The target is a DUF4304 domain-containing protein from bacteria.

Target sequence: MKTIIGEVKGIFSEYGYKKDRNSFWKIENDFYKLINFQHGAYGDYLFVNVGLHPVGLPSLYTGKLEIKEKPKEHECIIRQRMEQIVPIPSLEKALTFPAHENIVQDIIFNFPKVETWLKEWGSWENIANTHFDDIEKIISVVPIIQKKAYFMLKYYCMIKLGRRSEAEKFLNAYSEENSTMDFTLVDCFLNNLLSEI

Starting nanobody, the first parent sequence, with residues numbered sequentially along the chain: DVQLVESGGGLVQPGGSLRLSCAASESIVSKHTMAWYRQGPGEQRELVAVILKSGKAYYADSVKGRFTISRDNAKNMVYLLMSNLRPEDTAVYYCNRLAKTPWGQGTQVTVSS

Folding the sequences together gives this model.
């Protein structure tokens, strides 16, 4: 893993990323973007994780609303394995580390597509216009909070775009569809958003 | 301002060879990862070859074994030697630093019988 990180760090730097141990991060167009290298305790696998989080949106990781400057991979509201964004055969095996040069080659030549994906999802307009079915698979792996996370993400983006009338309609529809749900977290989120504005 | 001037393109038969050259303004070639891209008709610009500051080179699968990227830091030049050219290699070729603007005008390579 160190050798792979050592060879790709110059590449990620050209895309504007800063290194932080096994991770590379940047803030671009008010979105936090993260590439994280994760290996098994016994060196038996390698995952390359991609994270995306709007600046100012609270993390939902512990059921508390906390705004983090540099969220970890599992704290980013949008998450995906790199090989699920673009086909990367050297990463699909997961169970044994592939040859070092195959991984570096695949990252170099497929990362432009990963950057395109991050730019498309790293957009206030694109998120504000999305539907749950379109974004479901890349929001949080914990299903019980997926709908709340989708609501908070889309509502935040609508407010940041100045689309208040749409955001209020969306809140009303969400409240009606989820009338038996505990709204304490949503209420705290809305209060936090108003105090920021 | 960074300027990039690509040259060496032309019309060649399948199986032929061409050597593309890239002259950069300012001394950027020694300071950056350099790359060749190409753009076919109606297509997006795609990465073809990369040469790291260390001199290690990487190639797209479609050109591996046929293309060679090199650099001359003293002359601030980047080259792409293309061998065994195919009709699918027909495109405008651009050099640049990785993921940066501006772009040069490019050089047209046409592979046709």
């Amino acid at each position: 893993m160190k050798t792979i990180i050592g060879e790709v760090k110059g590449i990620f730097s050209e895309y504007g990323y800063k290194k932080d141990r096994n991770s590379f991060w940047k803030i671009e167009n008010d979105f936090y973007k993260l590439i994280n290298f994760q290996h098994g305790a016994y060196g038996d696998y390698l995952f390359v994780n991609v994270g995306l989080h709007p600046v100012g949106l609270p993390s939902l990781y512990t059921g508390k609303l906390e705004i983090k400057e540099k969220p970890k991979e599992h704290e980013c509201i949008i998450r995906q394995r790199m090989e699920q964004i673009v086909p990367i055969p050297s990463l699909e095996k997961a169970l044994t580390f592939p040859a070092h040069e195959n991984i570096v080659q695949d990252i170099i030549f497929n990362f432009p597509k990963v950057e395109t994906w991050l730019k498309e999802w790293g957009s206030w307009e694109n998120i504000a216009n999305t539907h749950f079915d379109d974004i479901e698979k890349i929001i949080s792996v914990v299903p019980i909070i997926q709908k709340k996370a989708y609501f908070m993400l889309k509502y935040y983006c609508m407010i940041k775009l100045g689309r208040r009338s749409e955001a209020e309609k969306f809140l009303n529809a969400y409240s009606e569809e989820n009338s038996t749900m505990d709204f304490t977290l949503v209420d705290c989120f809305l209060n936090n958003l108003l105090s920021e504005i | 301002d960074v300027q990039l001037v690509e040259s060496g393109g032309g019309l060649v038969q399948p199986g032929g060879s061409l050597r593309l050259s890239c002259a950069a303004s300012e001394s950027i070639v020694s300071k950056h990862t350099m790359a060749w891209y190409r753009q076919g008709p109606g297509e997006q610009r795609e990465l073809v070859a990369v040469i790291l500051k260390s001199g290690k080179a990487y190639y797209a699968d479609s050109v591996k074994g046929r293309f060679t990227i090199s650099r001359d830091n003293a002359k601030n030049m980047v080259y792409l030697l293309m061998s065994n050219l195919r009709p699918e290699d027909t495109a405008v070729y651009y050099c640049n630093r990785l993921a940066k603007t501006p772009w040069g005008q490019g050089t047209q390579v046409t592979v046709s019988s």

No binding was measured for any design here; the structures and the effects described are all output from a structure prediction model.

## Design 1: L52F/Y58T/A99P

Three mutations were made together in the starting nanobody. Leu52 and Tyr58 sit in CDR2, and Ala99 sits in CDR3. In the parent sequence, Leu52 packed against target Ile11 and Ala99 against target Tyr15. Tyr58 did more: it hydrogen-bonded to target Glu7 and lay against Val104, Gln105, Ile108 and Phe109.

With L52F/Y58T/A99P in place, binding was predicted to fall by a large margin, and the parent sequence was kept. The model found no reliable placement for the variant, so no new contacts can be described. Y58T removed a large aromatic side chain from a mostly nonpolar patch, which may have contributed, but the three mutations cannot be separated.

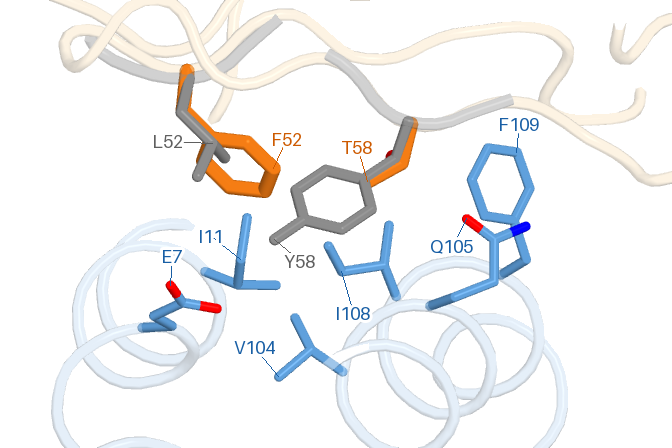
Mutations Y58T and L52F, with the old side chains in gray, the new ones in orange and target residues Glu7, Ile11, Val104, Gln105, Ile108 and Phe109 in blue; the variant is laid onto the parent pose. Dashes in these pictures mark polar contacts in a single prediction; the discussion ignores those that don't recur across predictions.

## Design 2: T33V/Y59V/L98P

The next design changed one residue in each CDR of the starting nanobody. Thr33, in CDR1, packed on target Glu14 and hydrogen-bonded to it through its backbone. Tyr59, in CDR2, made a backbone hydrogen bond to target Gln105. Leu98, in CDR3, packed on Ile11, Glu14 and Tyr15.

Under T33V/Y59V/L98P, the predicted affinity of this binder moved upward, and the design became the new parent sequence. Val33 kept the backbone hydrogen bond and now also packed on Gly10 and Ile11. Val59 kept its backbone bond to Gln105, while Pro98 lost the contact with Ile11. Elsewhere, the binder's Asp61 gained a hydrogen bond to Gln105 but came close to the like-charged Asp106. Replacing a polar side chain with a nonpolar one beside Ile11 probably helped at position 33, although the design does not isolate that mutation.

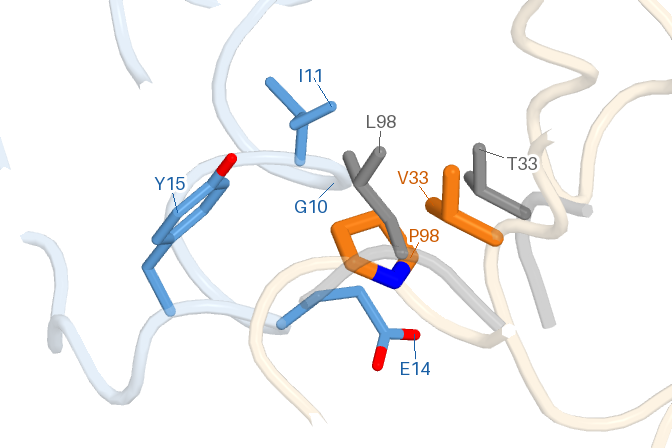
Mutations T33V and L98P beside target residues Gly10, Ile11, Glu14 and Tyr15.

## Design 3: P98N

This single mutation returned to CDR3 position 98, where Pro98 of the parent sequence packed on target Glu14 and Tyr15.

In this binder, P98N was predicted to reduce binding greatly, and the parent sequence stayed as it was. The model gave no dependable pose, so the fate of the contacts is unknown. Asparagine is polar and would be expected to suit the neighbouring Ile11 and the ring of Tyr15 less well than a nonpolar side chain.

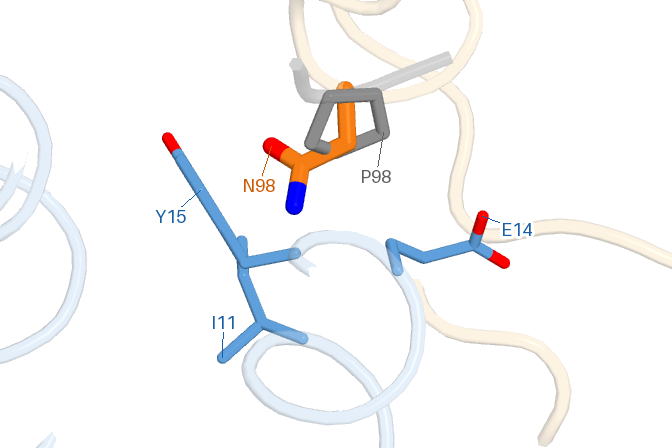
Mutation P98N beside target residues Ile11, Glu14 and Tyr15, with the variant laid onto the parent pose.

## Design 4: K31R/Y58W/V59K

One CDR1 residue and two adjacent CDR2 residues were changed together. Lys31 had no steady contact with the target. Tyr58 hydrogen-bonded to Glu7 and packed on Val104, Gln105, Ile108 and Phe109, and Val59 held Gln105 through its backbone.

The effect of K31R/Y58W/V59K on binding was predicted to be strongly negative, and the parent sequence was retained. Again the model reached no trustworthy pose. Tryptophan is aromatic like tyrosine but larger, and lysine brings a charge where valine had none; either change could have disturbed CDR2, and this design does not show which did.

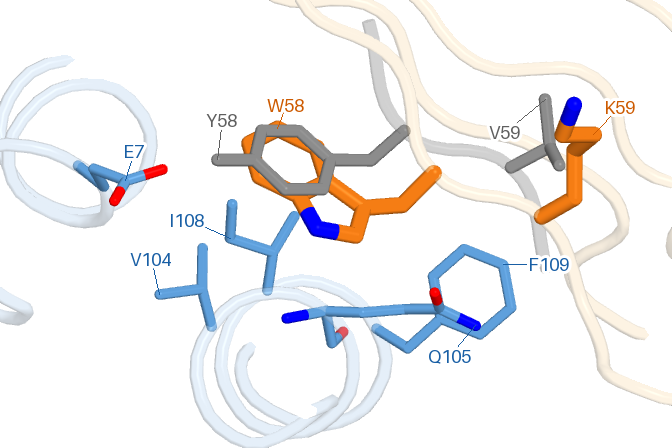
Mutations Y58W and V59K beside target residues Glu7, Val104, Gln105, Ile108 and Phe109.

## Design 5: V33Y

Val33 in CDR1 packed on target Gly10, Ile11 and Glu14, and its backbone hydrogen-bonded to Glu14. Here it was replaced by tyrosine, a much larger residue with a hydroxyl group.

With V33Y in place, binding was predicted to fall sharply, so the mutation was not carried forward. The tyrosine side chain did form hydrogen bonds to the backbone of Glu7 and Gly10, and it still packed on Gly10 and Ile11. In exchange, position 33 lost both its contacts with Glu14, His32 no longer packed on Glu14, and Pro98 no longer packed on Tyr15. The likely reason is size: the new hydrogen bonds seem to have come at the expense of neighbouring contacts.

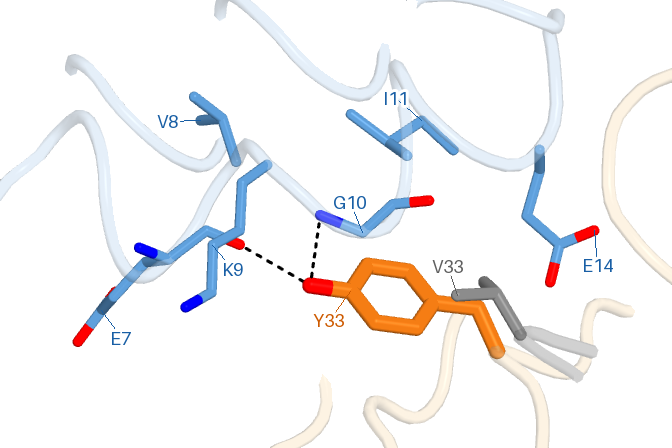
Mutation V33Y beside target residues Glu7, Val8, Lys9, Gly10, Ile11 and Glu14.

## Design 6: A99F

Ala99, in CDR3, made a small packing contact with target Tyr15. The mutation put a bulky aromatic ring in its place.

Under A99F, the predicted affinity of this binder moved downward by a large step, and the parent sequence was unchanged. Phe99 still packed on Tyr15, but the whole pose shifted. Leu47, a framework residue, lost its contact with Ile108, and Pro98 lost its contact with Tyr15. The added bulk probably displaced the binder.

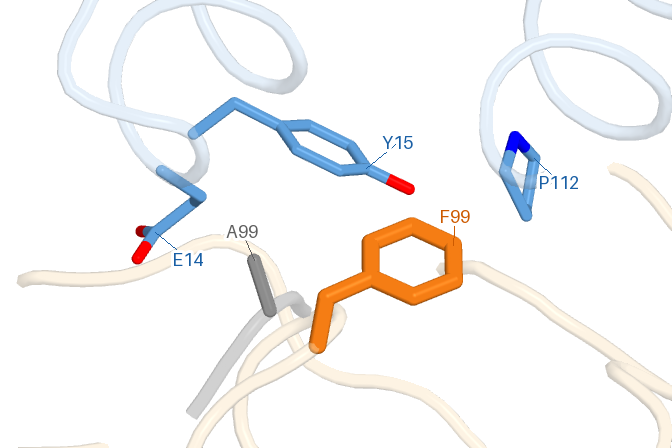
Mutation A99F beside target residues Glu14, Tyr15 and Pro112.

## Design 7: K31R

This mutation, seen earlier only in combination, was now tested alone. Lys31 lies in CDR1 and had no steady contact with the target.

In this binder, K31R was predicted not to alter binding appreciably, and the parent sequence was kept. Arg31 made no steady contact either. The swap preserved the positive charge at a position that does not engage the target, which fits the result. It also suggests that the large loss in design 4 came from Y58W, V59K or the combination, rather than from K31R by itself.

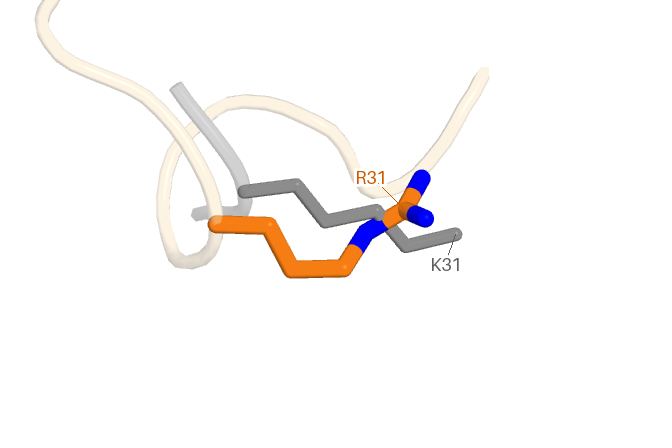
Mutation K31R, with no target residue close enough to be drawn.

## Design 8: P98L

Pro98 in CDR3 packed on target Glu14 and Tyr15. This mutation restored the leucine of the starting nanobody, while Val33 and Val59 remained.

The effect of P98L on binding was predicted to be positive, and the design became the new parent sequence. Leu98 packed on Ile11 as well as Glu14 and Tyr15, and the side chain of Lys100 gained a hydrogen bond to the backbone of Glu14. Val33 gave up its contact with Gly10. Leucine's longer nonpolar side chain probably suited Ile11 better. The result also implies that L98P was not what helped design 2; T33V, Y59V or both are the likelier source.

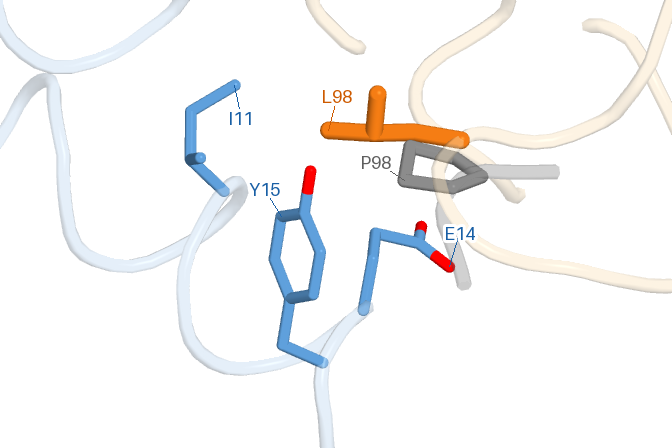
Mutation P98L beside target residues Ile11, Glu14 and Tyr15.

## Design 9: V33Y

With Leu98 now in the parent sequence, V33Y was tested again. Val33 packed on target Ile11 and Glu14 and kept its backbone hydrogen bond to Glu14.

With V33Y in place, binding was again predicted to fall far, and the parent sequence stood. Tyr33 packed on Gly10, Ile11 and Glu14, yet the backbone hydrogen bond was gone and Leu52 no longer packed on Ile11. Tyrosine therefore failed beside either Pro98 or Leu98, consistent with too much bulk at position 33.

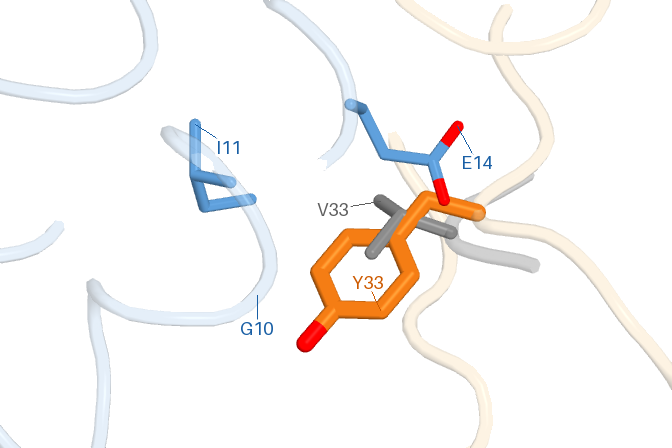
Mutation V33Y, in the parent carrying Leu98, beside target residues Gly10, Ile11 and Glu14.

## Design 10: V33M

The same CDR1 residue, with the same contacts to Ile11 and Glu14, was next changed to methionine, which is nonpolar like valine but longer and more flexible.

Under V33M, the predicted affinity of this binder moved steeply downward, and valine was retained. Met33 packed on Gly10, Ile11 and Glu14 but lost the backbone hydrogen bond. Also lost were the His32 hydrogen bond to Glu14, the Leu52 contact with Ile11 and the Lys64 hydrogen bond to Gln105. Nonpolar character alone was evidently not enough; side-chain size probably mattered too.

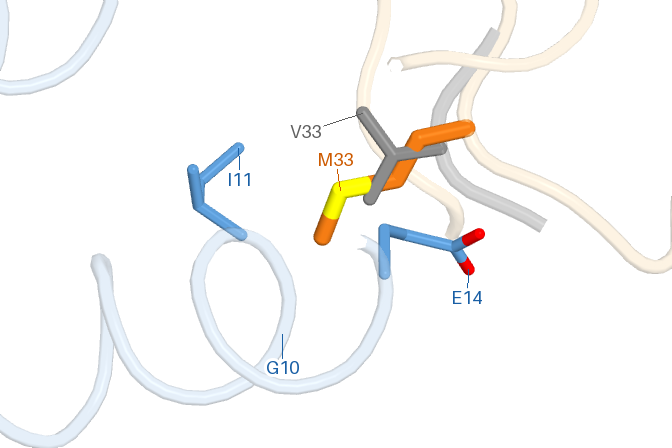
Mutation V33M beside target residues Gly10, Ile11 and Glu14.

## Design 11: V50I/Y58F/L98I

Three conservative mutations were combined. In CDR2, Val50 packed on target Ile108, while Tyr58 hydrogen-bonded to Glu7 and packed on Val104, Gln105, Ile108 and Phe109. In CDR3, Leu98 packed on Ile11, Glu14 and Tyr15.

In this binder, V50I/Y58F/L98I was predicted to reduce binding greatly, and none of the three was carried forward. Ile50 added a contact with Phe109. Phe58 lost the hydrogen bond to Glu7 and the contact with Phe109, and Ile98 exchanged Ile11 for Pro112. Asp61 and Lys64 both lost their hydrogen bonds to Gln105. The missing tyrosine hydroxyl is a plausible contributor, but the shares of the three mutations remain unknown.

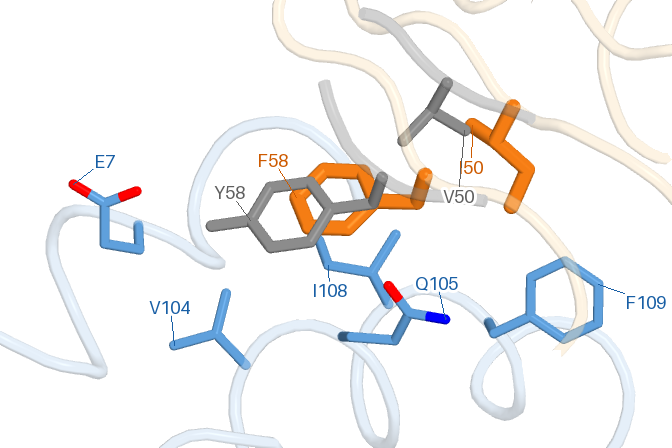
Mutations Y58F and V50I beside target residues Glu7, Val104, Gln105, Ile108 and Phe109.

## Design 12: A99K

Ala99 in CDR3, in contact with target Tyr15, was replaced by lysine, which is long and positively charged.

The effect of A99K on binding was predicted to be negative, though less severely than for A99F, and the parent sequence was kept. Lys99 still packed on Tyr15, Val33 regained Gly10, and the binder's Arg97 formed a salt bridge with Glu14. Against this, His32 and Lys100 both lost their hydrogen bonds to Glu14. The extra length at position 99 may have rearranged the contacts around that acidic residue, with a net loss.

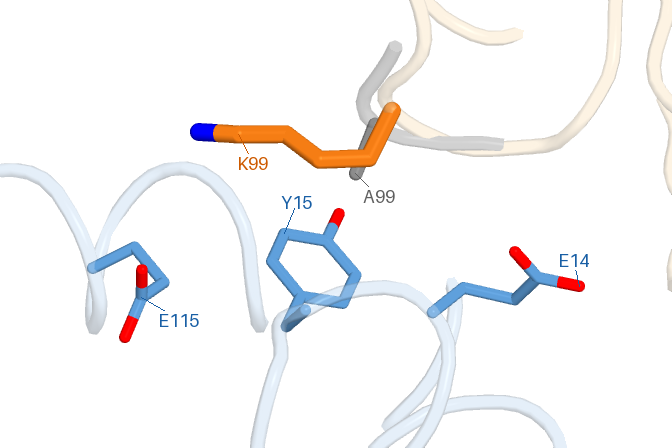
Mutation A99K beside target residues Glu14, Tyr15 and Glu115.

## Design 13: K100H

Lys100, also in CDR3, hydrogen-bonded through its side chain to the backbone of target Glu14. The mutation replaced it with histidine, which is shorter and aromatic.

With K100H in place, binding was predicted to rise, and the design became the new parent sequence. His100 packed on Glu14 in place of the hydrogen bond, and Val33 regained its contact with Gly10. These contacts do not fully explain the gain, since one interaction was simply traded for another.

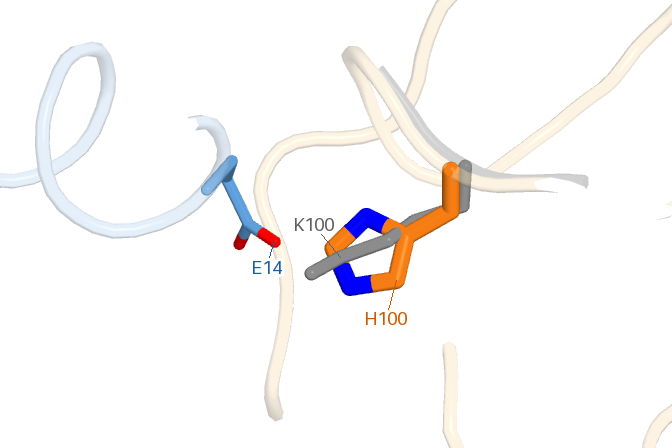
Mutation K100H beside target residue Glu14.

## Design 14: V59T

Val59 in CDR2 met target Gln105 through a backbone hydrogen bond. Threonine is similar in size but carries a hydroxyl group.

Under V59T, the predicted affinity of this binder did not move noticeably, and valine stayed in the parent sequence. Thr59 made the same backbone hydrogen bond. As the recorded contact does not involve the side chain, a modest change of polarity there would be expected to matter little.

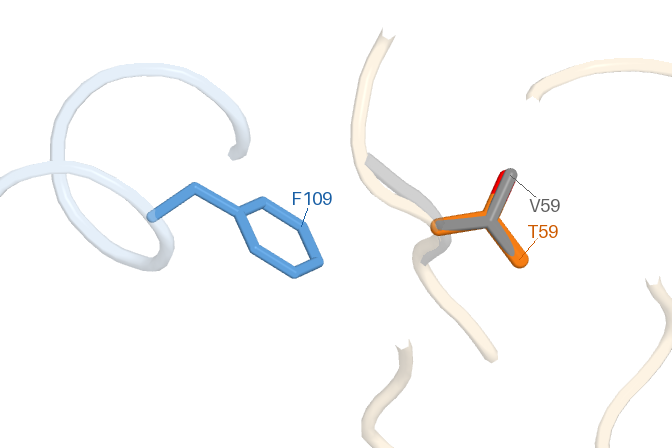
Mutation V59T beside target residue Phe109.

## Design 15: A99V

Ala99, still packed on target Tyr15, was changed to valine, a modest increase in nonpolar bulk.

In this binder, A99V was predicted to reduce binding by a large margin, and alanine was kept. Val99 packed on both Glu14 and Tyr15, but Val33 lost Gly10, Leu47 lost Ile108 and His100 lost Glu14. Even this small increase in size probably disturbed the surrounding fit.

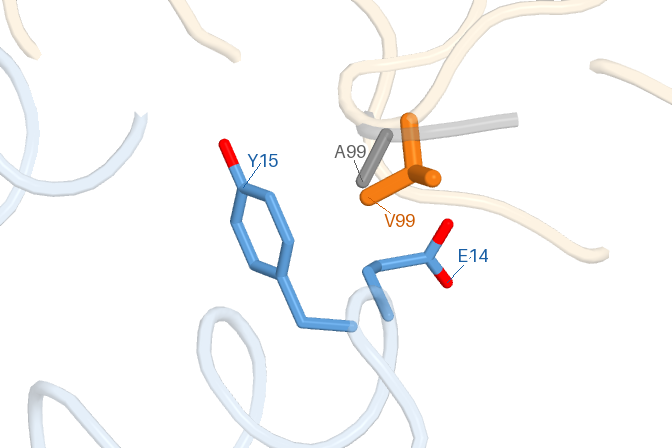
Mutation A99V beside target residues Glu14 and Tyr15.

## Final design

The best design was the K100H variant from design 13. It differed from the starting nanobody by T33V/Y59V/K100H, and its binding was predicted to be far stronger.

Final sequence: DVQLVESGGGLVQPGGSLRLSCAASESIVSKHVMAWYRQGPGEQRELVAVILKSGKAYVADSVKGRFTISRDNAKNMVYLLMSNLRPEDTAVYYCNRLAHTPWGQGTQVTVSS

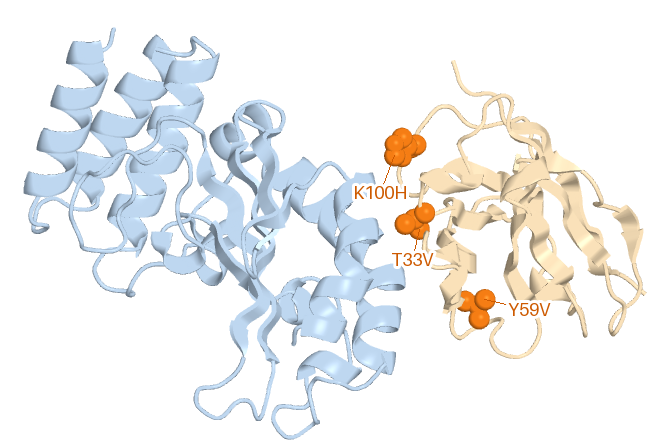
The whole final complex, with the target in pale blue, the binder in pale orange and the side chains that differ from the start as orange spheres.

## What this target wants from a binder

The predictions favored a compact, largely nonpolar surface against the target's helices, with a few well-placed polar contacts. At position 33, valine was favored beside Gly10, Ile11 and Glu14; tyrosine and methionine were too disruptive. At position 98, leucine was favored over proline, and asparagine was worse than proline. Isoleucine there was tested only in combination. Position 99 called for alanine: phenylalanine, valine and lysine each lost predicted binding.

Tyr58 joined a hydrogen bond to Glu7 with broad packing on Val104, Gln105, Ile108 and Phe109. Threonine, tryptophan and phenylalanine all appeared in failed designs, but always alongside other mutations, so keeping tyrosine is sensible rather than proven. The same caution applies to Leu52 against Ile11 and Val50 against Ile108.

Position 100 favored histidine over lysine near Glu14, for reasons the contacts leave open. Position 59 tolerated valine or threonine, and position 31 lysine or arginine. Overall, the predictions advise against adding bulk at positions 33 and 99, or polarity at position 98, even when the new side chain gains contacts of its own.